# Fitting a nanobody loop against the strands of a cupredoxin-like domain

Binding exposed β-strands poses a chemical problem: their backbone groups need precisely aligned hydrogen-bond partners, while the side chains alongside mix greasy patches with charges. Here the target is an EfeO-type cupredoxin-like domain-containing protein from unclassified Chloroflexota, and the binder is a 126-residue nanobody.

Target sequence: MEIGPSPVPSSTGSAALPATPATSAGAVDLVMRIDMAGFTPPDLDAPADRPIRLRIVNPDNSHHSDGGGVHGFTVPSLGVDVKVPPLTSMVITIPAAPAGEYAFYCDTCCGGKENPSMNGTLRMRA

Starting nanobody: QVQLQESGGGLVAAGGSLRLSCAASGNFSSIHSAGWYRQAPGKERELVASINAAGTINYADSVKGRFTISRDNAKNTVYLAMASLKPEDTAVYYCAANVQNVDIEDENGNPIFDYWGQGTQVTVSS

The predicted pose of the binder on its target:
């Protein structure tokens, strides 16, 4: 299932539905894909000291050889360890964090954190 | 691992009150988010109440004004106070929780929880 009408520009109808403004108040929205080829993009940029609302998309099905198509998103320095099932997407809200670089990786498949493709960086700008 | 154990269920007359407790134990620092679900015979499990890391609370329409979710972080315990109980509230009630430093939602904005209790029976007699 595709996530909503994502092609719609922010200047059109997205502000017309304030019914759920509290879920994204003050947060920065990001999107990332994880599959057997790794993270896309492998580097995320966000402002420091604001919550991050991250949509993680896993397009792999359960017939992949590693982990039944489950991919991980682990940010050890922030205490994040999320599993994303095959053919699904999830939205996670990461609390505000100070400026810095926060390594993340997938350790459920593909050689885990030793595989460069299964690693990335969350960069929080001051 | 984290274990969740519900208590406080039982038999109560219609119009009565109960308070369910969900005690978390194991290797974790705190409960970040939690929810209560129920499943009546022959029905699907449904979310009754949830509280996220920021303290935002949501209730199912069928229980608004009668049920109150709360938590005591010092005791790693989540509560569901149920008042004005009706026979249709009869179900097995389950506690669910996350202990990682994020809130997790599905595509529809419903919370996703990693840990689940065994359930406690609530029976409301007429």
């Amino acid at each position: 299932m595709e996530i909503g009408p994502s092609p719609v520009p922010s200047s059109t109808g997205s502000a017309a539905l304030p019914a759920t403004p509290a879920t994204s108040a003050g947060a920065v929205d990001l999107v990332m894909r994880i599959d057997m080829a790794g993270f896309t993009p492998p580097d995320l940029d966000a402002p420091a000291d604001r919550p991050i609302r991250l949509r993680i998309v896993n397009p792999d099905n359960s017939h992949h050889s590693d982990g039944g198509g489950v991919h991980g998103f682990t940010v050890p320095s922030l205490g994040v360890d999320v599993k994303v099932p095959p053919l699904t997407s999830m939205v996670i809200t990461i609390p505000a964090a100070p400026a810095g670089e926060y390594a993340f990786y997938c350790d459920t498949c593909c050689g885990g954190k030793e595989n460069p493709s299964m690693n990335g960086t969350l960069r929080m700008r001051a | 691992q984290v274990q969740l154990q519900e208590s406080g269920g039982g038999l109560v007359a219609a119009g009565g009150s109960l308070r369910l407790s969900c005690a978390a134990s194991g290797n974790f620092s705190s409960i970040h988010s939690a929810g209560w679900y129920r499943q009546a015979p022959g029905k699907e499990r449904e979310l009754v109440a949830s509280i996220n890391a920021a303290g935002t609370i949501n209730y199912a329409d069928s229980v608004k004004g009668r049920f109150t979710i709360s938590r005591d972080n010092a005791k790693n315990t989540v509560y569901l106070a149920m008042a004005s109980l009706k026979p249709e509230d009869t179900a097995v009630y389950y506690c669910a929780a996350n202990v990682q430093n994020v809130d997790i939602e599905d595509e529809n904005g419903n919370p996703i929880f990693d840990y689940w209790g065994q359930g406690t029976q609530v029976t409301v007699s007429s």

Nothing here is measured: the structures are computed, and each outcome comes from comparing how favorable the modelled interfaces look. Numbering runs sequentially along each chain, without an antibody scheme. Every trial edits the incumbent, the best design so far. The starting nanobody meets the target through CDR3, and all edits are in that loop unless placed elsewhere.

## Trial 1: Q100L, I104W, E107W

The binder's Gln100 lies against target Asp81 and hydrogen-bonds to its backbone. Ile104 packs on target Val82 and Ile92, and Glu107 on target Ser89.

Predicted binding is much weaker, and the variant has no reliable placement. Leucine has no side-chain hydrogen-bonding group, and two tryptophans may be too bulky, but the effects cannot be separated.

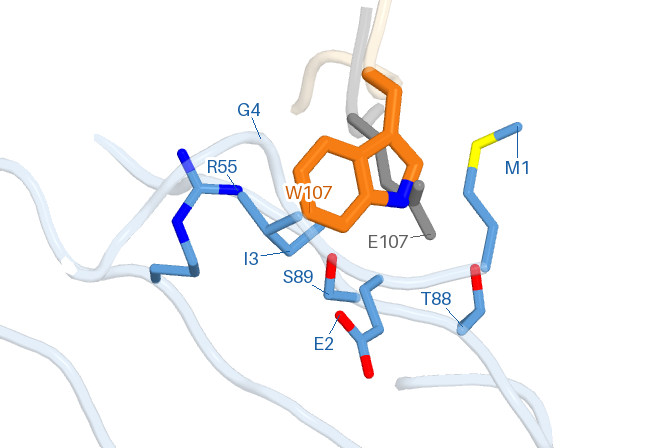
E107W is overlaid on the incumbent's pose near target Arg55 and Ser89, with the old side chain gray, the new one orange and target residues blue. These views use one predicted model apiece and draw its polar contacts as dashes; the text follows the consensus of the predictions, so the two can differ.

## Trial 2: N101G, V102P, D106E

Binder Asn101 hydrogen-bonds to the backbones of target Leu78 and Gly79. Val102 sits against target Val80, Thr93 and Ile94, while Asp106 has no stable partner.

The result is far weaker predicted binding, with no dependable pose. Glycine loosens a backbone, and proline restricts it and removes an amide hydrogen, so either could upset the strand pairing.

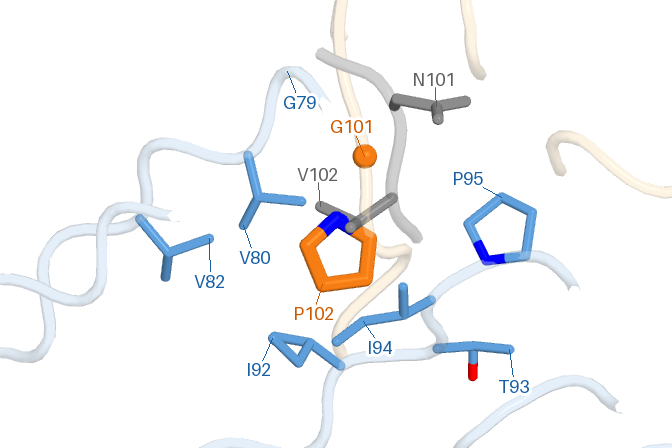
V102P and N101G are overlaid on the incumbent's pose beside target Gly79, Val80 and Thr93.

## Trial 3: N101Y, E107R

Binder Asn101 rests on target Gly79, and Glu107 on target Ser89.

This pair weakens predicted binding sharply and leaves the docking uncertain. Arginine would bring positive charge near target Arg55, a plausible repulsion, though the large tyrosine could also be responsible.

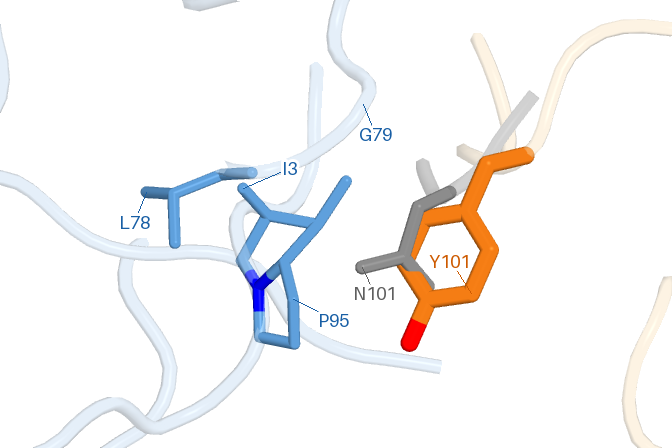
N101Y is shown near target Leu78, Gly79 and Pro95.

## Trial 4: Q100F, D103Q, E107V

Binder Gln100 contacts target Asp81, Asp103 pairs backbone to backbone with target Thr93, and Glu107 touches target Ser89.

Binding is predicted to be much weaker, without a trustworthy pose. Glutamine could keep the backbone bond at 103, so hydrophobic side chains facing polar partners at 100 and 107 seem likelier causes.

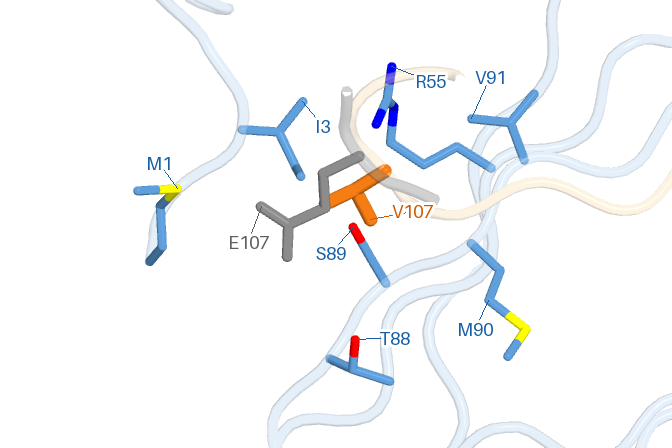
E107V is overlaid on the incumbent's pose near target Arg55 and Ser89.

## Trial 5: D103E, E107Y

The binder's Asp103 holds target Thr93 through its backbone, and Glu107 leans on target Ser89.

Predicted binding comes out weaker, and no clear pose emerges. Position 103 keeps its charge while 107 loses one, which may matter beside target Arg55.

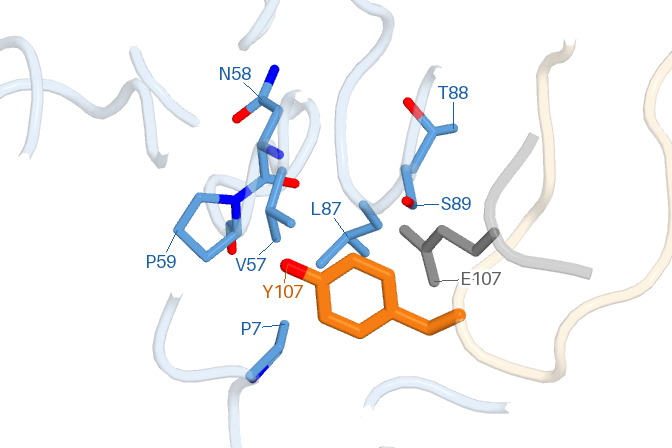
E107Y appears with target Leu87, Thr88 and Ser89.

## Trial 6: I104V, D106Y, E107D

Binder Ile104 spans target Val82 and Ile92, Asp106 has no lasting contact, and Glu107 meets target Ser89.

The computed binding is far weaker, with the placement unresolved. Valine and aspartate each keep their predecessor's chemistry but lose a carbon, so reach may matter. The added tyrosine clouds that reading.

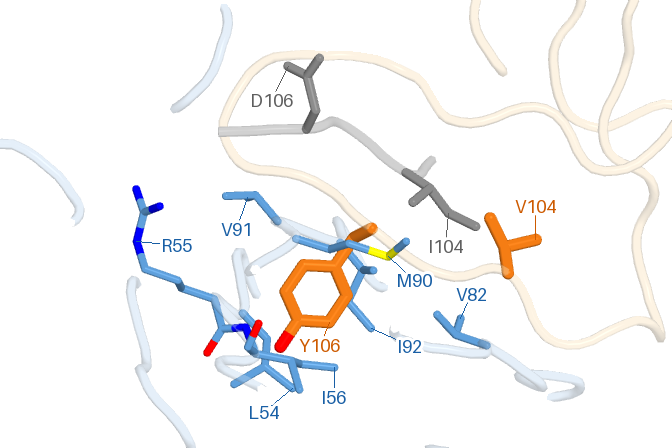
I104V and D106Y are overlaid on the incumbent's pose near target Val82, Val91 and Ile92.

## Trial 7: N101T, E107D, I112E

Binder Asn101 bonds to target Leu78 and Gly79, Glu107 touches target Ser89, and Ile112 packs against target Met90.

Weaker predicted binding follows, again without a settled pose. A carboxylate is a poor partner for methionine's greasy side chain, making I112E one reasonable suspect.

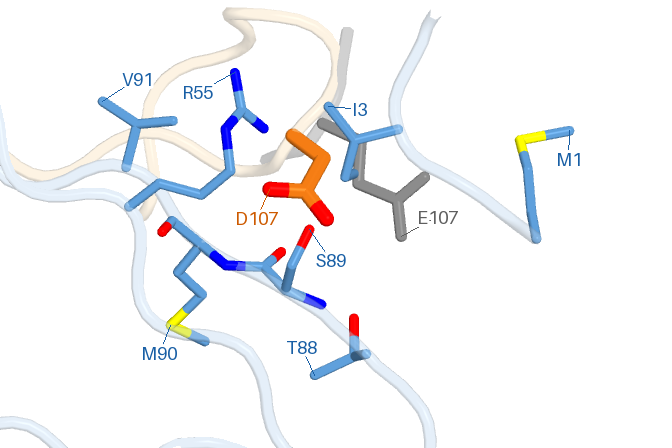
E107D is overlaid on the incumbent's pose near target Arg55, Ser89 and Met90.

## Trial 8: N101S, E105Q, E107A

Binder Glu105 forms a salt bridge with target Arg53 and a backbone bond with target Val91. Asn101 and Glu107 flank it, contacting target Gly79 and Ser89 respectively.

Predicted binding becomes much weaker, and the model finds no convincing arrangement. Neutral glutamine cannot form that salt bridge, and removing both acids probably costs attraction to the target's arginines.

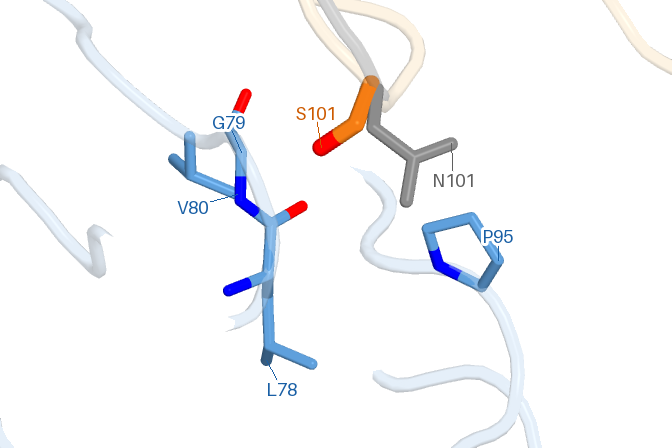
N101S is overlaid on the incumbent's pose beside target Leu78 and Gly79.

## Trial 9: N101H, D103Y, I104A

Binder Asn101 and Asp103 make backbone bonds to target Gly79 and Thr93, and Ile104 covers target Val82 and Ile92.

The variant is predicted to bind far more weakly and has no secure pose. Alanine would leave much of that hydrophobic patch uncovered, although the two new rings may contribute.

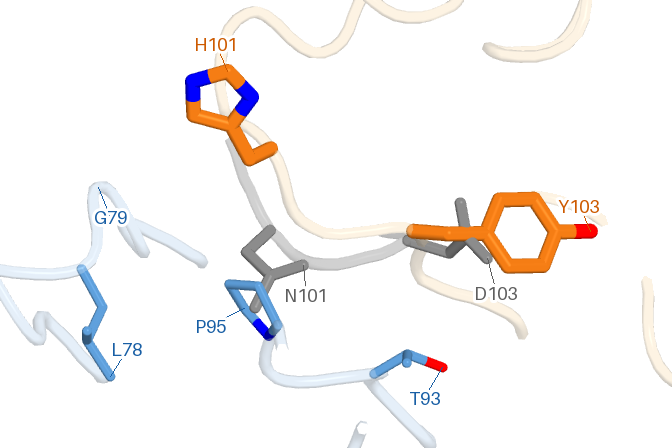
N101H and D103Y are shown with target Gly79, Thr93 and Pro95.

## Trial 10: Q100Y, D103E, D106R

Binder Gln100 engages target Asp81, Asp103 pairs with target Thr93, and Asp106 holds nothing consistently.

Much weaker binding is predicted, with no credible docking. Tyrosine may not reproduce glutamine's fit, and reversing the charge at 106 could disfavor an approach to the arginines.

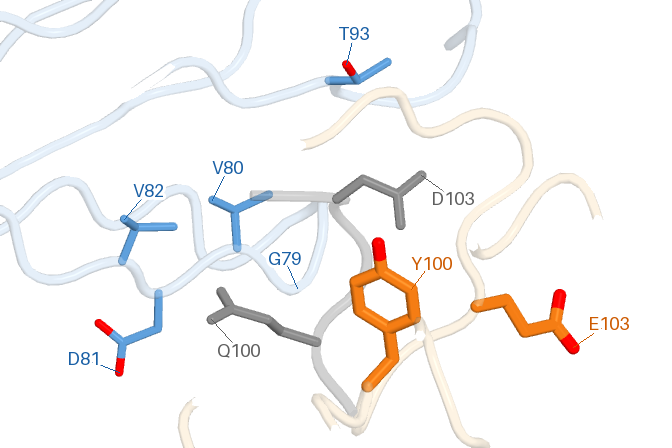
Q100Y and D103E are overlaid on the incumbent's pose near target Asp81 and Thr93.

## Trial 11: Q100V, D106A, I112V

In the binder, Gln100 bonds to target Asp81, Asp106 lacks a regular partner, and Ile112 rests on target Met90.

These smaller side chains give far weaker predicted binding and an uncertain pose. Lost polarity at 100 or reduced packing at 112 could explain it. The starting design remains the incumbent.

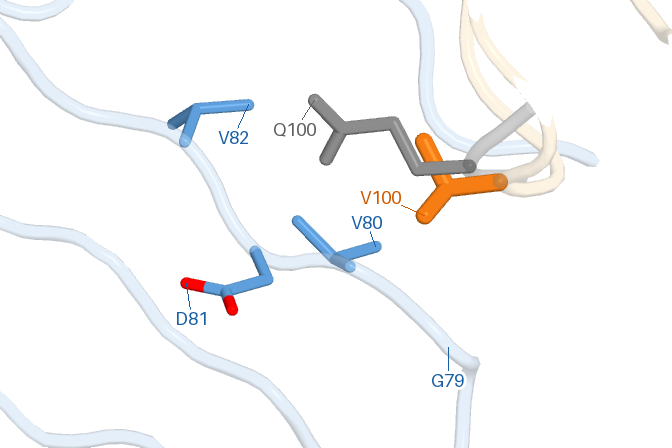
Q100V is shown beside target Val80, Asp81 and Val82.

## Trial 12: T56R, D103I, D114Y

Binder Thr56, in CDR2, and Asp114 have no steady hold on the target. Asp103 offers only its backbone bond to target Thr93.

Predicted binding is much stronger, in a different pose, and all three edits enter the incumbent. Ile103 keeps the backbone bond and now packs on Thr93. Tyr114 lies against target Val82 and hydrogen-bonds to the backbone of target Lys83, while Arg56 finds no stable partner.

Isoleucine's β-branched side chain favors an extended strand, and tyrosine can both cover a greasy surface and make a polar bond. These probably help, but neither edit is tested alone.

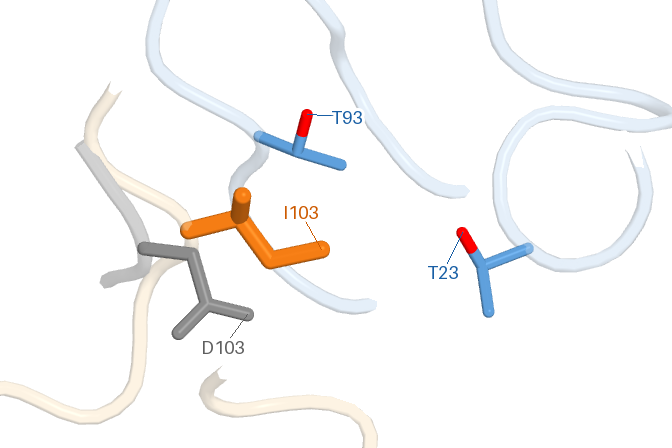
D103I is shown near target Thr23 and Thr93, with the old binder overlaid on the new pose.

## Trial 13: R56L, N58I, I103H

Binder Arg56 and Asn58, both in CDR2, make no sustained target contact. Ile103 packs on and pairs with target Thr93.

Predicted binding turns far weaker, and the pose is no longer reliable. Only 103 had a steady contact to lose, which suggests histidine fits less well than isoleucine, though indirect CDR2 effects remain possible.

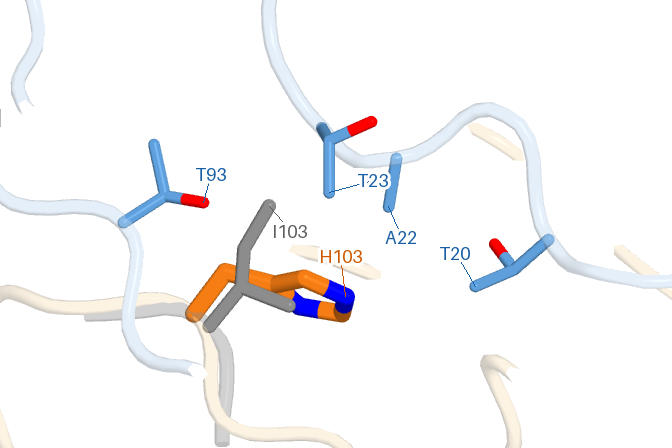
I103H is shown with target Ala22, Thr23 and Thr93.

## Trial 14: V99N, N101L

Binder Val99 has no consistent partner. In the incumbent's pose, Asn101 only grazes target Gly79 and Pro95.

The pair gives stronger predicted binding with a shifted pose, and both edits are kept. Asn99 still has no steady contact, and Leu101 just brushes target Thr93 and Pro95. Such light contacts do not explain the gain.

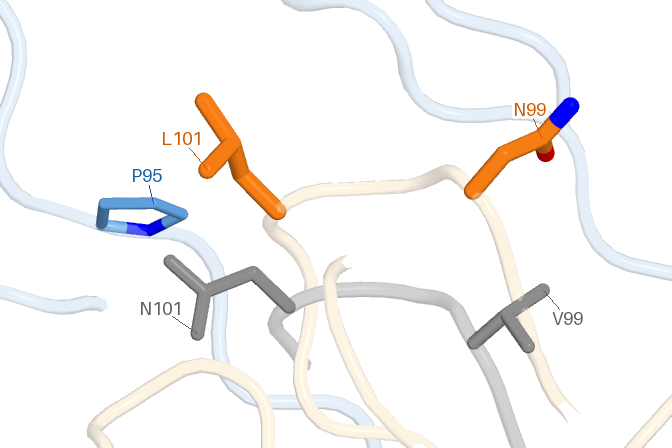
N101L and V99N are shown with target Pro95.

## Trial 15: H32K, A53S, N98D

The binder's His32 in CDR1, Ala53 in CDR2 and Asn98 in CDR3 all lack lasting target contacts.

Binding is predicted to be stronger, so all three are carried forward. None of the new residues engages the target steadily, but the pose shifts and binder Glu105 regains the salt bridge with target Arg53 that it had at the start. The benefit may be indirect, through how CDR3 is positioned.

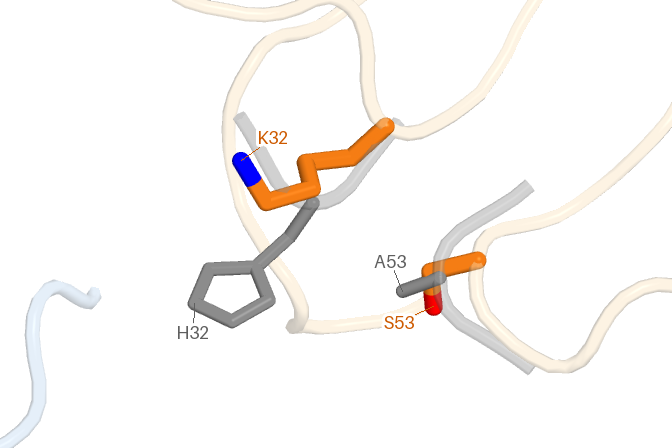
H32K and A53S are shown, with no target residue near enough to draw.

## Trial 16: E105A, E107S

Binder Glu105 bridges to target Arg53 and pairs with the backbone of target Val91. Glu107 by now has a salt bridge to target Arg55 and a hydrogen bond to target Ser89, and packs on both.

Without these acids, predicted binding is much weaker and no firm pose remains. Neither short, neutral replacement can make a salt bridge, so the two glutamates likely serve as anchors, though their separate shares are unknown.

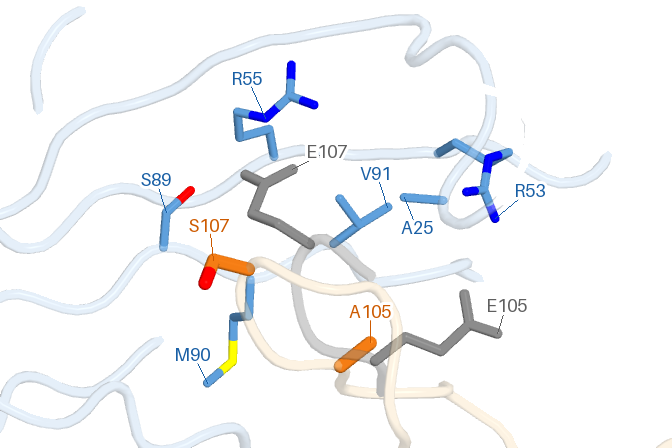
E107S and E105A are overlaid on the incumbent's pose near target Arg53, Arg55 and Ser89.

## Trial 17: L101N, I103D, Y114D

These edits restore three starting residues. Binder Leu101 skims target Thr93 and Pro95, Ile103 packs on Thr93, and Tyr114 lies on target Val82 and Lys83, bonding to the latter's backbone.

Predicted binding is far weaker, so the incumbent stays. Asn101 makes the same faint contacts as leucine. Asp103 keeps the backbone bond but loses the packing, and Asp114 has no stable contact. As the pose shifts, binder Val102 picks up target Val80, but Glu107 loses its salt bridge to target Arg55. This points to the packing at 103 and 114, without separating them.

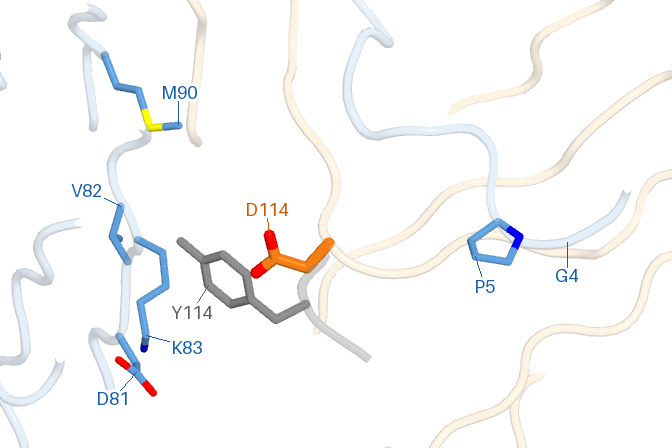
Y114D is shown near target Asp81, Val82 and Lys83.

## What this target wants from a binder

The best design comes from trial 15 and carries H32K, A53S, T56R, N98D, V99N, N101L, D103I and D114Y. Its modelled interface is confident, and its predicted binding is far stronger than at the start.

Final nanobody: QVQLQESGGGLVAAGGSLRLSCAASGNFSSIKSAGWYRQAPGKERELVASINSAGRINYADSVKGRFTISRDNAKNTVYLAMASLKPEDTAVYYCAADNQLVIIEDENGNPIFYYWGQGTQVTVSS

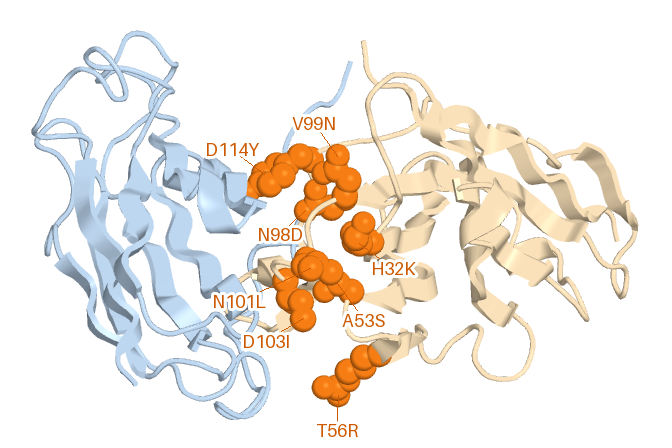
The final complex has the target in pale blue, the binder in pale orange and the changed side chains as orange spheres.

The predictions favor an extended CDR3 whose backbone pairs with target Thr93 and Val91 through binder positions 103 and 105. They favor hydrophobic side chains around that pairing: Val102 on target Ile92, Ile103 on Thr93, Ile104 on Val82 and Ile92, and Ile112 on Met90. Tyr114 adds an aromatic ring against target Val82 and Lys83.

On the polar side, they favor Gln100 against target Asp81, and long acidic side chains at 105 and 107 facing target Arg53 and Arg55.

The predictions disfavor variants that neutralize those glutamates, replace Gln100 with a hydrophobic or aromatic residue, shrink the isoleucines at 104 and 112, put proline at 102, or return aspartate to 103 and 114. Every trial combines edits, so these preferences are better supported as a pattern than position by position.